# Reshaping a minibinder against a blue copper protein

The target is a blue (type 1) copper domain-containing protein from Actinomycetota, possibly a single domain of it.

Target sequence: MTSRFLSPLIAVALFALGACGGERASSASAPTGVDLEVRAIDGIVWNANDYAATATDGALTIFGANDSSLPHNLHVLDKDGKDVGKALDLASPGSSGTLQVTVAPGEYRIVCLIPGHTNMDSKLVVS

Starting design: SELQRGLSPNAREQFDYLLEQFRILLAKGPPSRRALRRFRIDVLSMPPSRARRAILEEVDRRMQ

Backbone model:
Amino acid sequence: MTSRFLSPLIAVALFALGACGGERASSASAPTGVDLEVRAIDGIVWNANDYAATATDGALTIFGANDSSLPHNLHVLDKDGKDVGKALDLASPGSSGTLQVTVAPGEYRIVCLIPGHTNMDSKLVVS
Amino acid sequence: SELQRGLSPNAREQFDYLLEQFRILLAKGPPSRRALRRFRIDVLSMPPSRARRAILEEVDRRMQ
Repeated sequence: MTSRFLSPLIAVALFALGACGGERASSASAPTGVDLEVRAIDGIVWNANDYAATATDGALTIFGANDSSLPHNLHVLDKDGKDVGKALDLASPGSSGTLQVTVAPGEYRIVCLIPGHTNMDSKLVVS
Repeated sequence: SELQRGLSPNAREQFDYLLEQFRILLAKGPPSRRALRRFRIDVLSMPPSRARRAILEEVDRRMQ
């Protein structure tokens, strides 16, 4: 009586778990009511070269997410290269957060200031 | 090194950064094919150069 007790059970268990559509309800979704969504993606880039947003009473609420495999941060700079407020830490892949800045209408930059990430420098027009 | 010759200061900084990220990736154990493909996309952020080609060749070797 030679039976292989392990093979059939293991194969069945693996098949039962493999039917997932693969995607999770990620915590990386922007909350309702943010003025702007910015994502770091693979390739050491933001998900857009140009952003536009409307400030509410001189305030802009930005949702930032790290959809890449590398650490990042999100800075809003004026055209002179000065921080307009706090930066958002996106060091962990898959992390996200919300940043509120005080801004007048005008042109700004969304940048990552990690050394080696100089490609991450997108235009932001605030109206 | 010879791979850094002719690179602008920004490109040298990118190269050094990407080499360190590659080291970190490999230190976690053998990377999956997916992790290597994602890292390859990051390497392509460099302008074409001998330095970029060297990293790409090593990444591609590990994906074979």

This 64-residue minibinder rests two helices against a site made mostly of loops. On helix 1, E13, Q14 and Y17 meet the target's P115, G116 and H117, while Q21 touches target L70. On helix 2, R38, I41 and D42 gather around the target's own D42. Binder D42 also reaches target G43, I44 and L70, and S45 reaches target N119.

Every structure and every gain or loss in binding here is computed rather than measured. Each mutant is built from, and compared with, the best design so far: the incumbent.

## 1. What does L to K at position 44 do?

Prediction: The mutant is predicted to bind better and becomes the incumbent. Neither side chain makes lasting contact with the target from this spot on helix 2, so contacts don't explain the gain. Lysine may simply suit a position away from the interface better than greasy leucine.

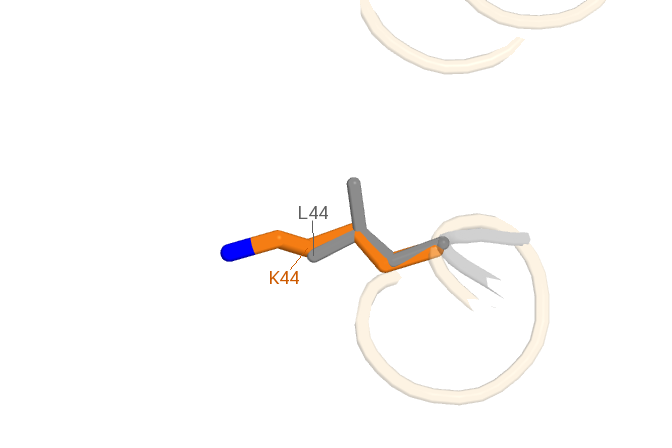
L to K at position 44, with the old side chain gray and the new one orange; target residues would be blue, but none is close enough to draw. These views use one predicted model apiece and draw its polar contacts as dashes; some don't hold up in repeat predictions, and the text doesn't count them.

## 2. How does S to V at position 45 fare?

Prediction: Predicted affinity falls, so serine stays. Binder S45 has a backbone hydrogen bond with target N119. Valine instead packs against target I44 and N119, and the binder shifts. Its branched side chain may be awkward at this end of helix 2.

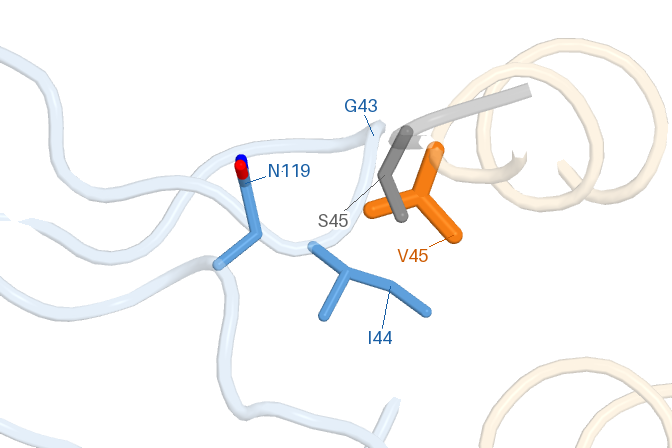
S to V at position 45, beside target G43, I44 and N119.

## 3. What about L to F at position 18?

Prediction: It comes out far behind in the prediction and is dropped. L18, on helix 1, only grazes target I44. A larger ring might seem a way to close that gap, but the mutant has no reliable placement on the target. Phenylalanine may be hard to accommodate here.

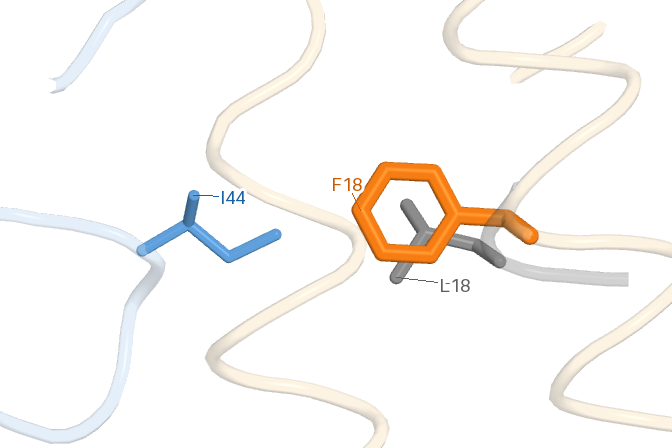
L to F at position 18, near target I44.

## 4. What follows from Q to N at position 14?

Prediction: Predicted affinity falls sharply, and Q14 stays. This helix 1 glutamine lies against target G116, where the absence of a side chain allows a close approach. Asparagine keeps the amide but is a carbon shorter, and the binding mode becomes uncertain. Reach may matter.

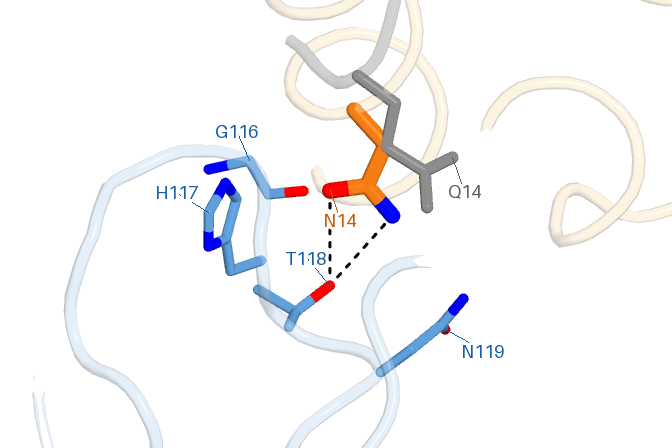
Q to N at position 14, with target G116, H117, T118 and N119.

## 5. How do Y to W at position 17 and L to F at position 18 fare together?

Prediction: The pair is predicted to bind worse and is not kept. Y17 packs against target I114 and H117 and hydrogen-bonds to H117. Tryptophan loses that bond but adds target L70 and P71, while F18 settles against target I44.

Elsewhere, binder Q14 gains a hydrogen bond to the target's G116 backbone as E13 loses its own, and S45 trades target N119 for I44. Wider packing does not guarantee a better prediction.

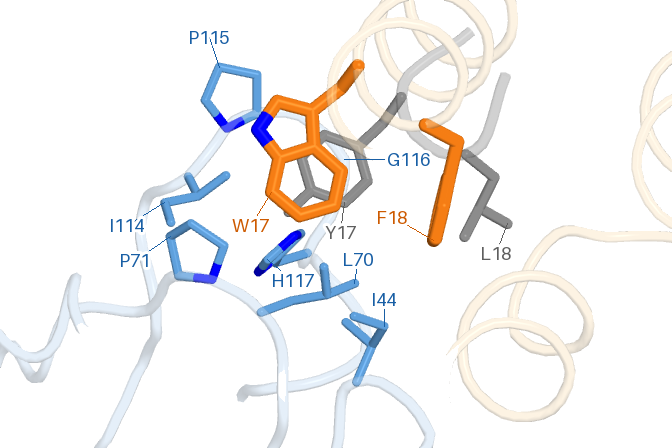
Y to W at position 17 and L to F at position 18, among target I44, L70, P71, I114 and H117.

## 6. What about I to V at position 41 with D to K at position 42?

Prediction: These changes are predicted to destabilize the complex greatly, and both are dropped. Binder I41 leans on target D42. Binder D42 sits near that same acid, so lysine looks like a cure for charge repulsion. But the aspartate also hydrogen-bonds to the target's G43 backbone and packs against its I44 and L70. The mutant has no convincing pose, and either change could be responsible.

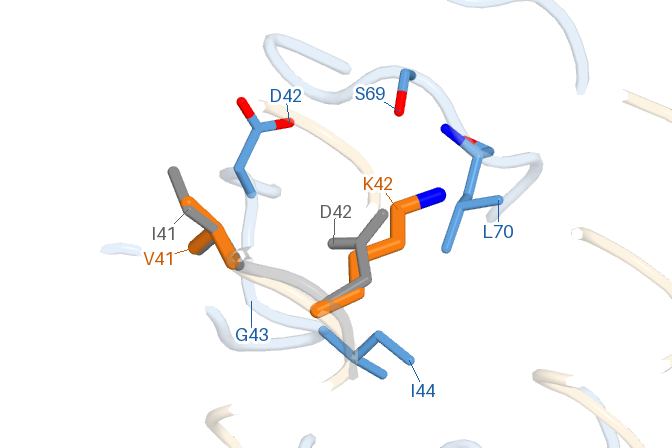
I to V at position 41 and D to K at position 42, laid onto the earlier pose beside target D42, G43, I44 and L70.

## 7. What does Q to E at position 14 do?

Prediction: The mutant is predicted to bind far worse, and glutamine stays. Glutamate matches its length, yet the binder's position becomes unclear. With asparagine also losing, the spot beside target G116 seems to favor both reach and a neutral amide, which can donate a hydrogen bond.

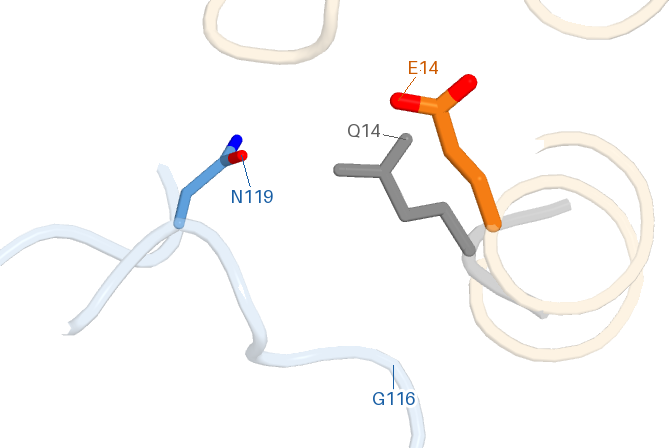
Q to E at position 14, laid onto the earlier pose near target G116 and N119.

## 8. What if L to F at position 18 joins S to V at position 45?

Prediction: The combination comes out far behind in the prediction and is discarded. Both changes add bulk near target I44, replacing leucine's glancing contact and the serine that bonds to target N119. No dependable pose emerges. Each loses alone, and neither rescues the other.

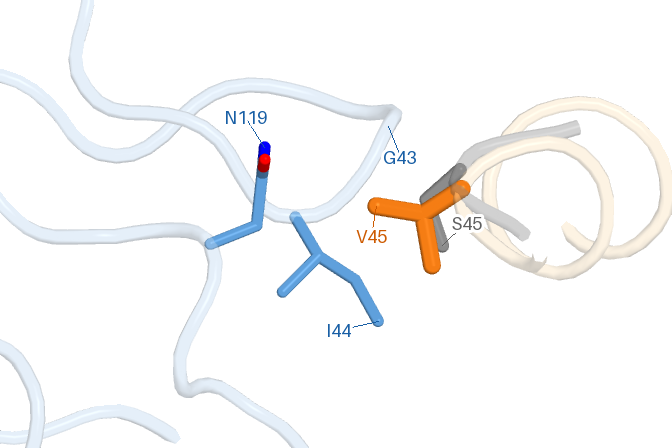
The S to V change at position 45 in this mutant, with target G43, I44 and N119.

## 9. How does R to N at position 38 fare?

Prediction: Predicted affinity falls steeply, so R38 stays. From helix 2, this arginine forms a salt bridge with target D42, hydrogen-bonds to the target's D67 backbone and packs against its S69. Short, neutral asparagine probably cannot span these partners, and the mutant cannot be placed with confidence.

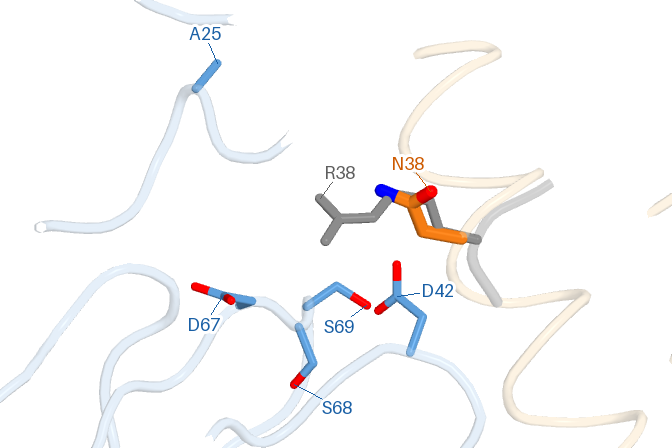
R to N at position 38, with target D42, D67, S68 and S69.

## 10. What about R to E at position 38?

Prediction: This change is predicted to destabilize the complex severely and is dropped. Glutamate puts a negative charge where arginine pairs with target D42, and it cannot donate a hydrogen bond to the target's D67 backbone. That plausibly explains why no clear pose remains.

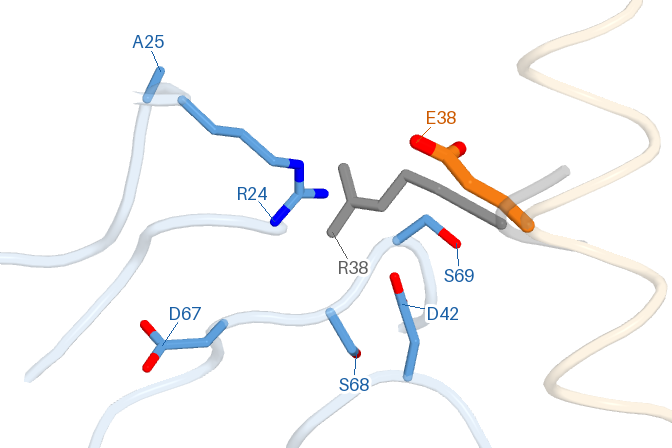
R to E at position 38, with target R24, D42, D67 and S69.

## 11. What do R to E at position 38 and S to H at position 45 do together?

Prediction: The mutant is predicted to bind much worse, and neither change is kept. The salt bridge to target D42 loses its arginine, a ring replaces the serine beside target N119, and the pose is unresolved. Glutamate alone already causes a large loss, so we learn little about histidine.

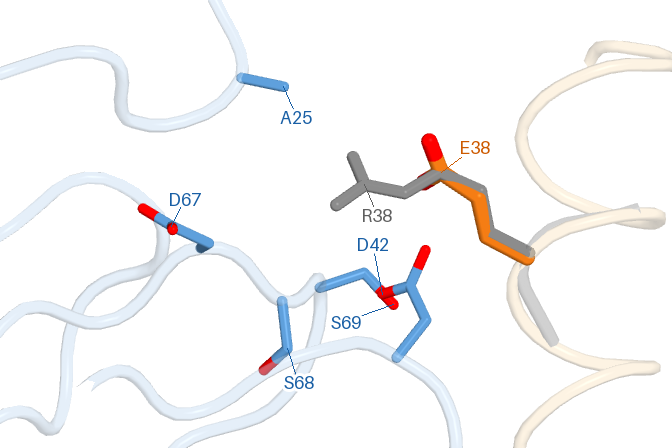
The R to E change at position 38 in this mutant, laid onto the earlier pose near target D42, D67 and S69.

## 12. What about Q to I at position 14 with Q to L at position 21?

Prediction: The pair comes out far behind in the prediction, and both glutamines stay. Q14 meets target G116, and Q21 meets target L70. Leucine against leucine sounds reasonable, but the mutant finds no trustworthy pose. Given the other results at position 14, isoleucine is a suspect, though the two effects cannot be separated.

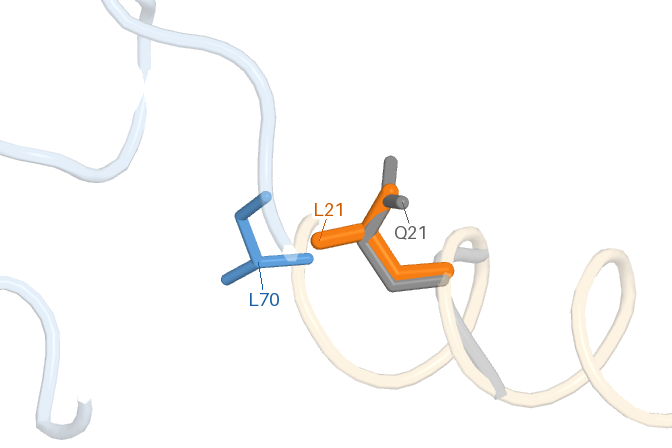
The Q to L change at position 21 in this mutant, laid onto the earlier pose beside target L70.

## 13. What does Y to W at position 17 do alone?

Prediction: Predicted affinity rises, making this the new incumbent. Tryptophan gives up tyrosine's hydrogen bond to target H117 but still packs against H117 and I114, and it extends to target I44, L70 and P71. The broader ring seems to suit this largely nonpolar patch.

The binder shifts, bringing its N10 against target G116 and T118, with a hydrogen bond to T118. Binder E13 stops packing against target G116, and S45 loses its bond to target N119. In hindsight, F18 looks like the liability in mutant 5.

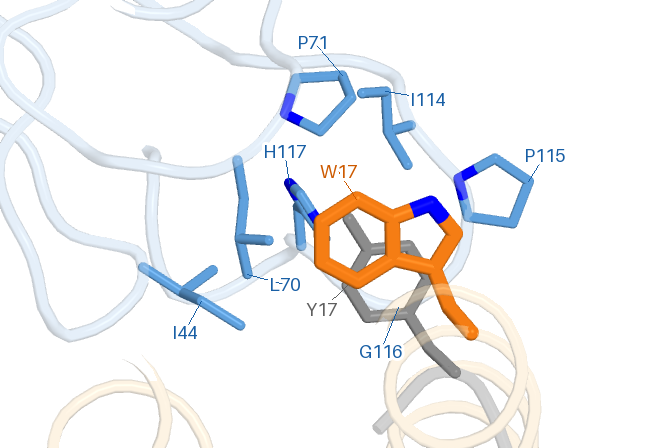
Y to W at position 17, among target I44, L70, P71, I114 and H117.

## 14. How does D to S at position 42 fare?

Prediction: Predicted affinity falls a long way, so aspartate stays. Serine removes the like-charge pairing with target D42, yet the pose becomes uncertain. Aspartate's hydrogen bond to the target's G43 backbone, and its fit against target I44 and L70, apparently outweigh any repulsion.

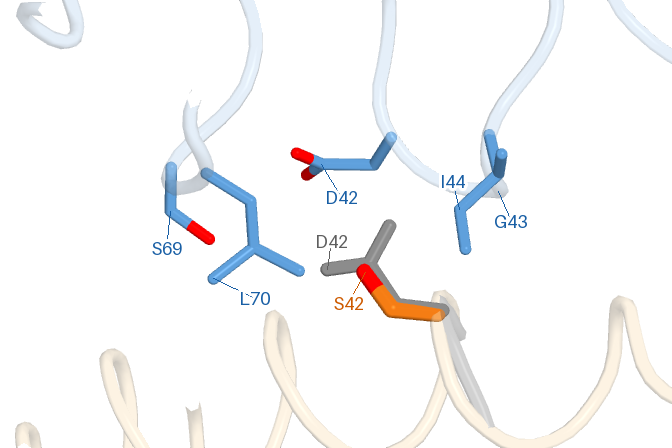
D to S at position 42, laid onto the earlier pose beside target D42, G43, I44 and L70.

## 15. What follows from F to L at position 39?

Prediction: The mutant is predicted to bind far worse and is dropped. In the incumbent, F39 on helix 2 rests against target L70. Leucine is also hydrophobic but smaller, and it yields no reliable pose. The ring may be needed to reach the target or to brace the binder's helices.

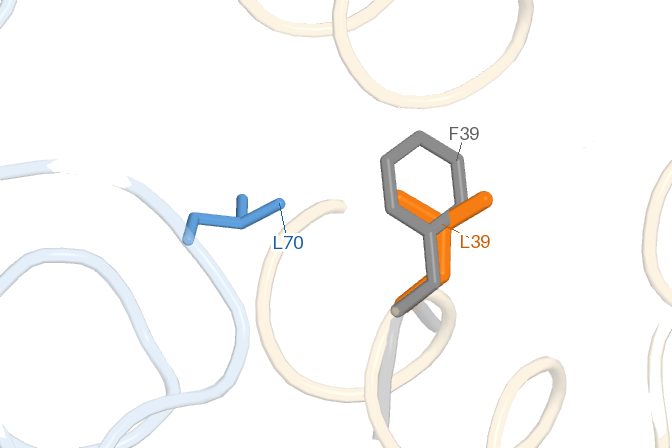
F to L at position 39, laid onto the earlier pose beside target L70.

## 16. What about N to F at position 10 with E to T at position 13?

Prediction: These helix 1 changes are predicted to destabilize the complex greatly and are discarded. Phenylalanine packs against target G116 and N119 but loses asparagine's contact and hydrogen bond with T118. Threonine, like glutamate, touches target P115. The binder moves, and its W17 and L18 both leave target I44. That disruption may explain the loss, but neither change is isolated.

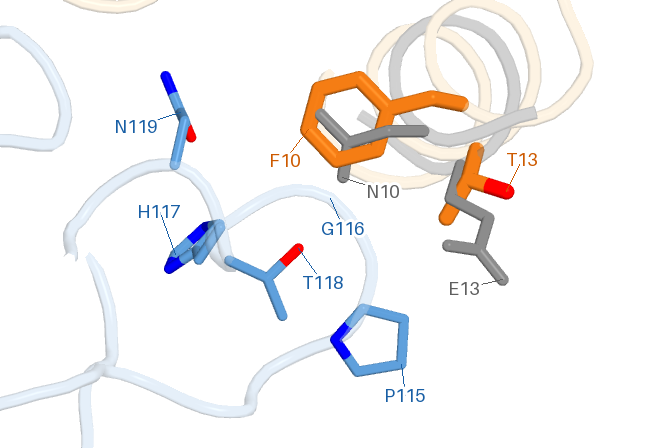
N to F at position 10 and E to T at position 13, along target P115, G116, T118 and N119.

## 17. How do S to A at position 45 and M to I at position 46 fare together?

Prediction: The pair comes out ahead in the prediction and becomes the incumbent. S45 packs against target G43, whereas alanine meets target I44. Position 46, in a loop, has no persistent target contact with either residue. The pose adjusts, and binder Q14 gains a hydrogen bond to the target's G116 backbone. Small, helix-friendly alanine may fit where valine was awkward, but isoleucine could also contribute.

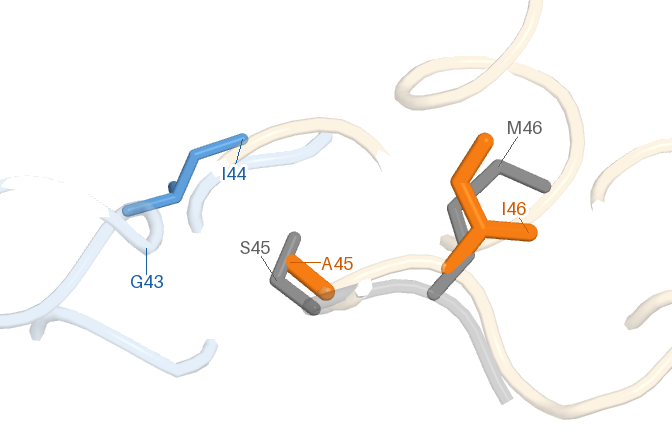
S to A at position 45 and M to I at position 46, near target G43 and I44.

## 18. What does R to N at position 38 do in this background?

Prediction: Predicted affinity falls sharply, and the incumbent stands. R38 still bridges to target D42 and bonds to the target's D67 backbone, and asparagine again leaves the pose in doubt. Gains elsewhere do not appear to make this arginine dispensable.

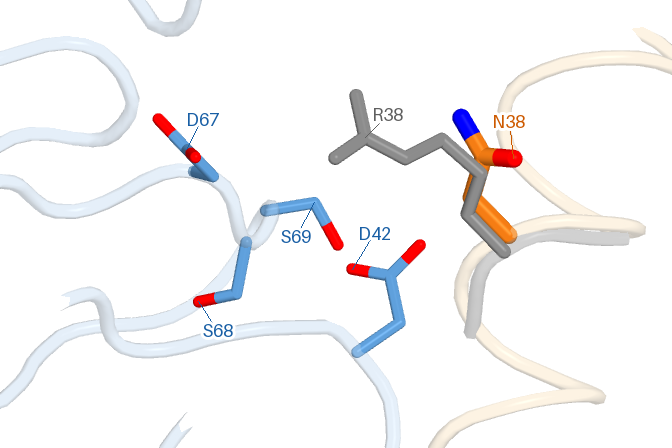
R to N at position 38, laid onto the earlier pose near target D42, D67, S68 and S69.

## What this target wants

The best design is mutant 17, which carries Y to W at position 17, L to K at position 44, S to A at position 45 and M to I at position 46. It is predicted to bind far better than the start, with a confidently modelled interface.

Final design: SELQRGLSPNAREQFDWLLEQFRILLAKGPPSRRALRRFRIDVKAIPPSRARRAILEEVDRRMQ

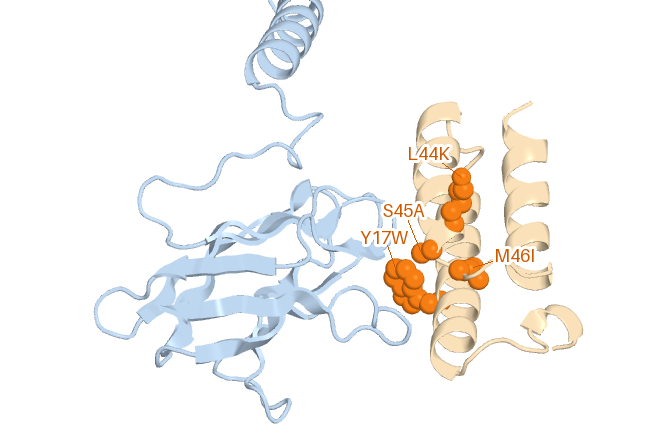
The final complex, with the target pale blue, the binder pale orange and the side chains that differ from the start as orange spheres.

On helix 1, the predictions favor a broad aromatic at position 17, with tryptophan covering target L70, P71, I114 and H117. They favor glutamine at 14 for the target's G116 backbone and leucine at 18 beside its I44. Binder N10, E13 and Q21 also line the interface, though they are only changed in pairs.

On helix 2, they favor a long, positive arginine at 38 for target D42 and D67, phenylalanine at 39 against target L70, and aspartate at 42 for the target's G43 backbone. Binder I41 adds packing against target D42. Position 45 seems to suit a small residue, although alanine's gain is shared with I46. Away from the interface, lysine is preferred to leucine at 44.

The predictions argue against extra bulk at 18 or 45, a smaller side chain at 39, and shortening or charging Q14. They also warn against replacing R38, or removing binder D42 merely because another acid sits nearby.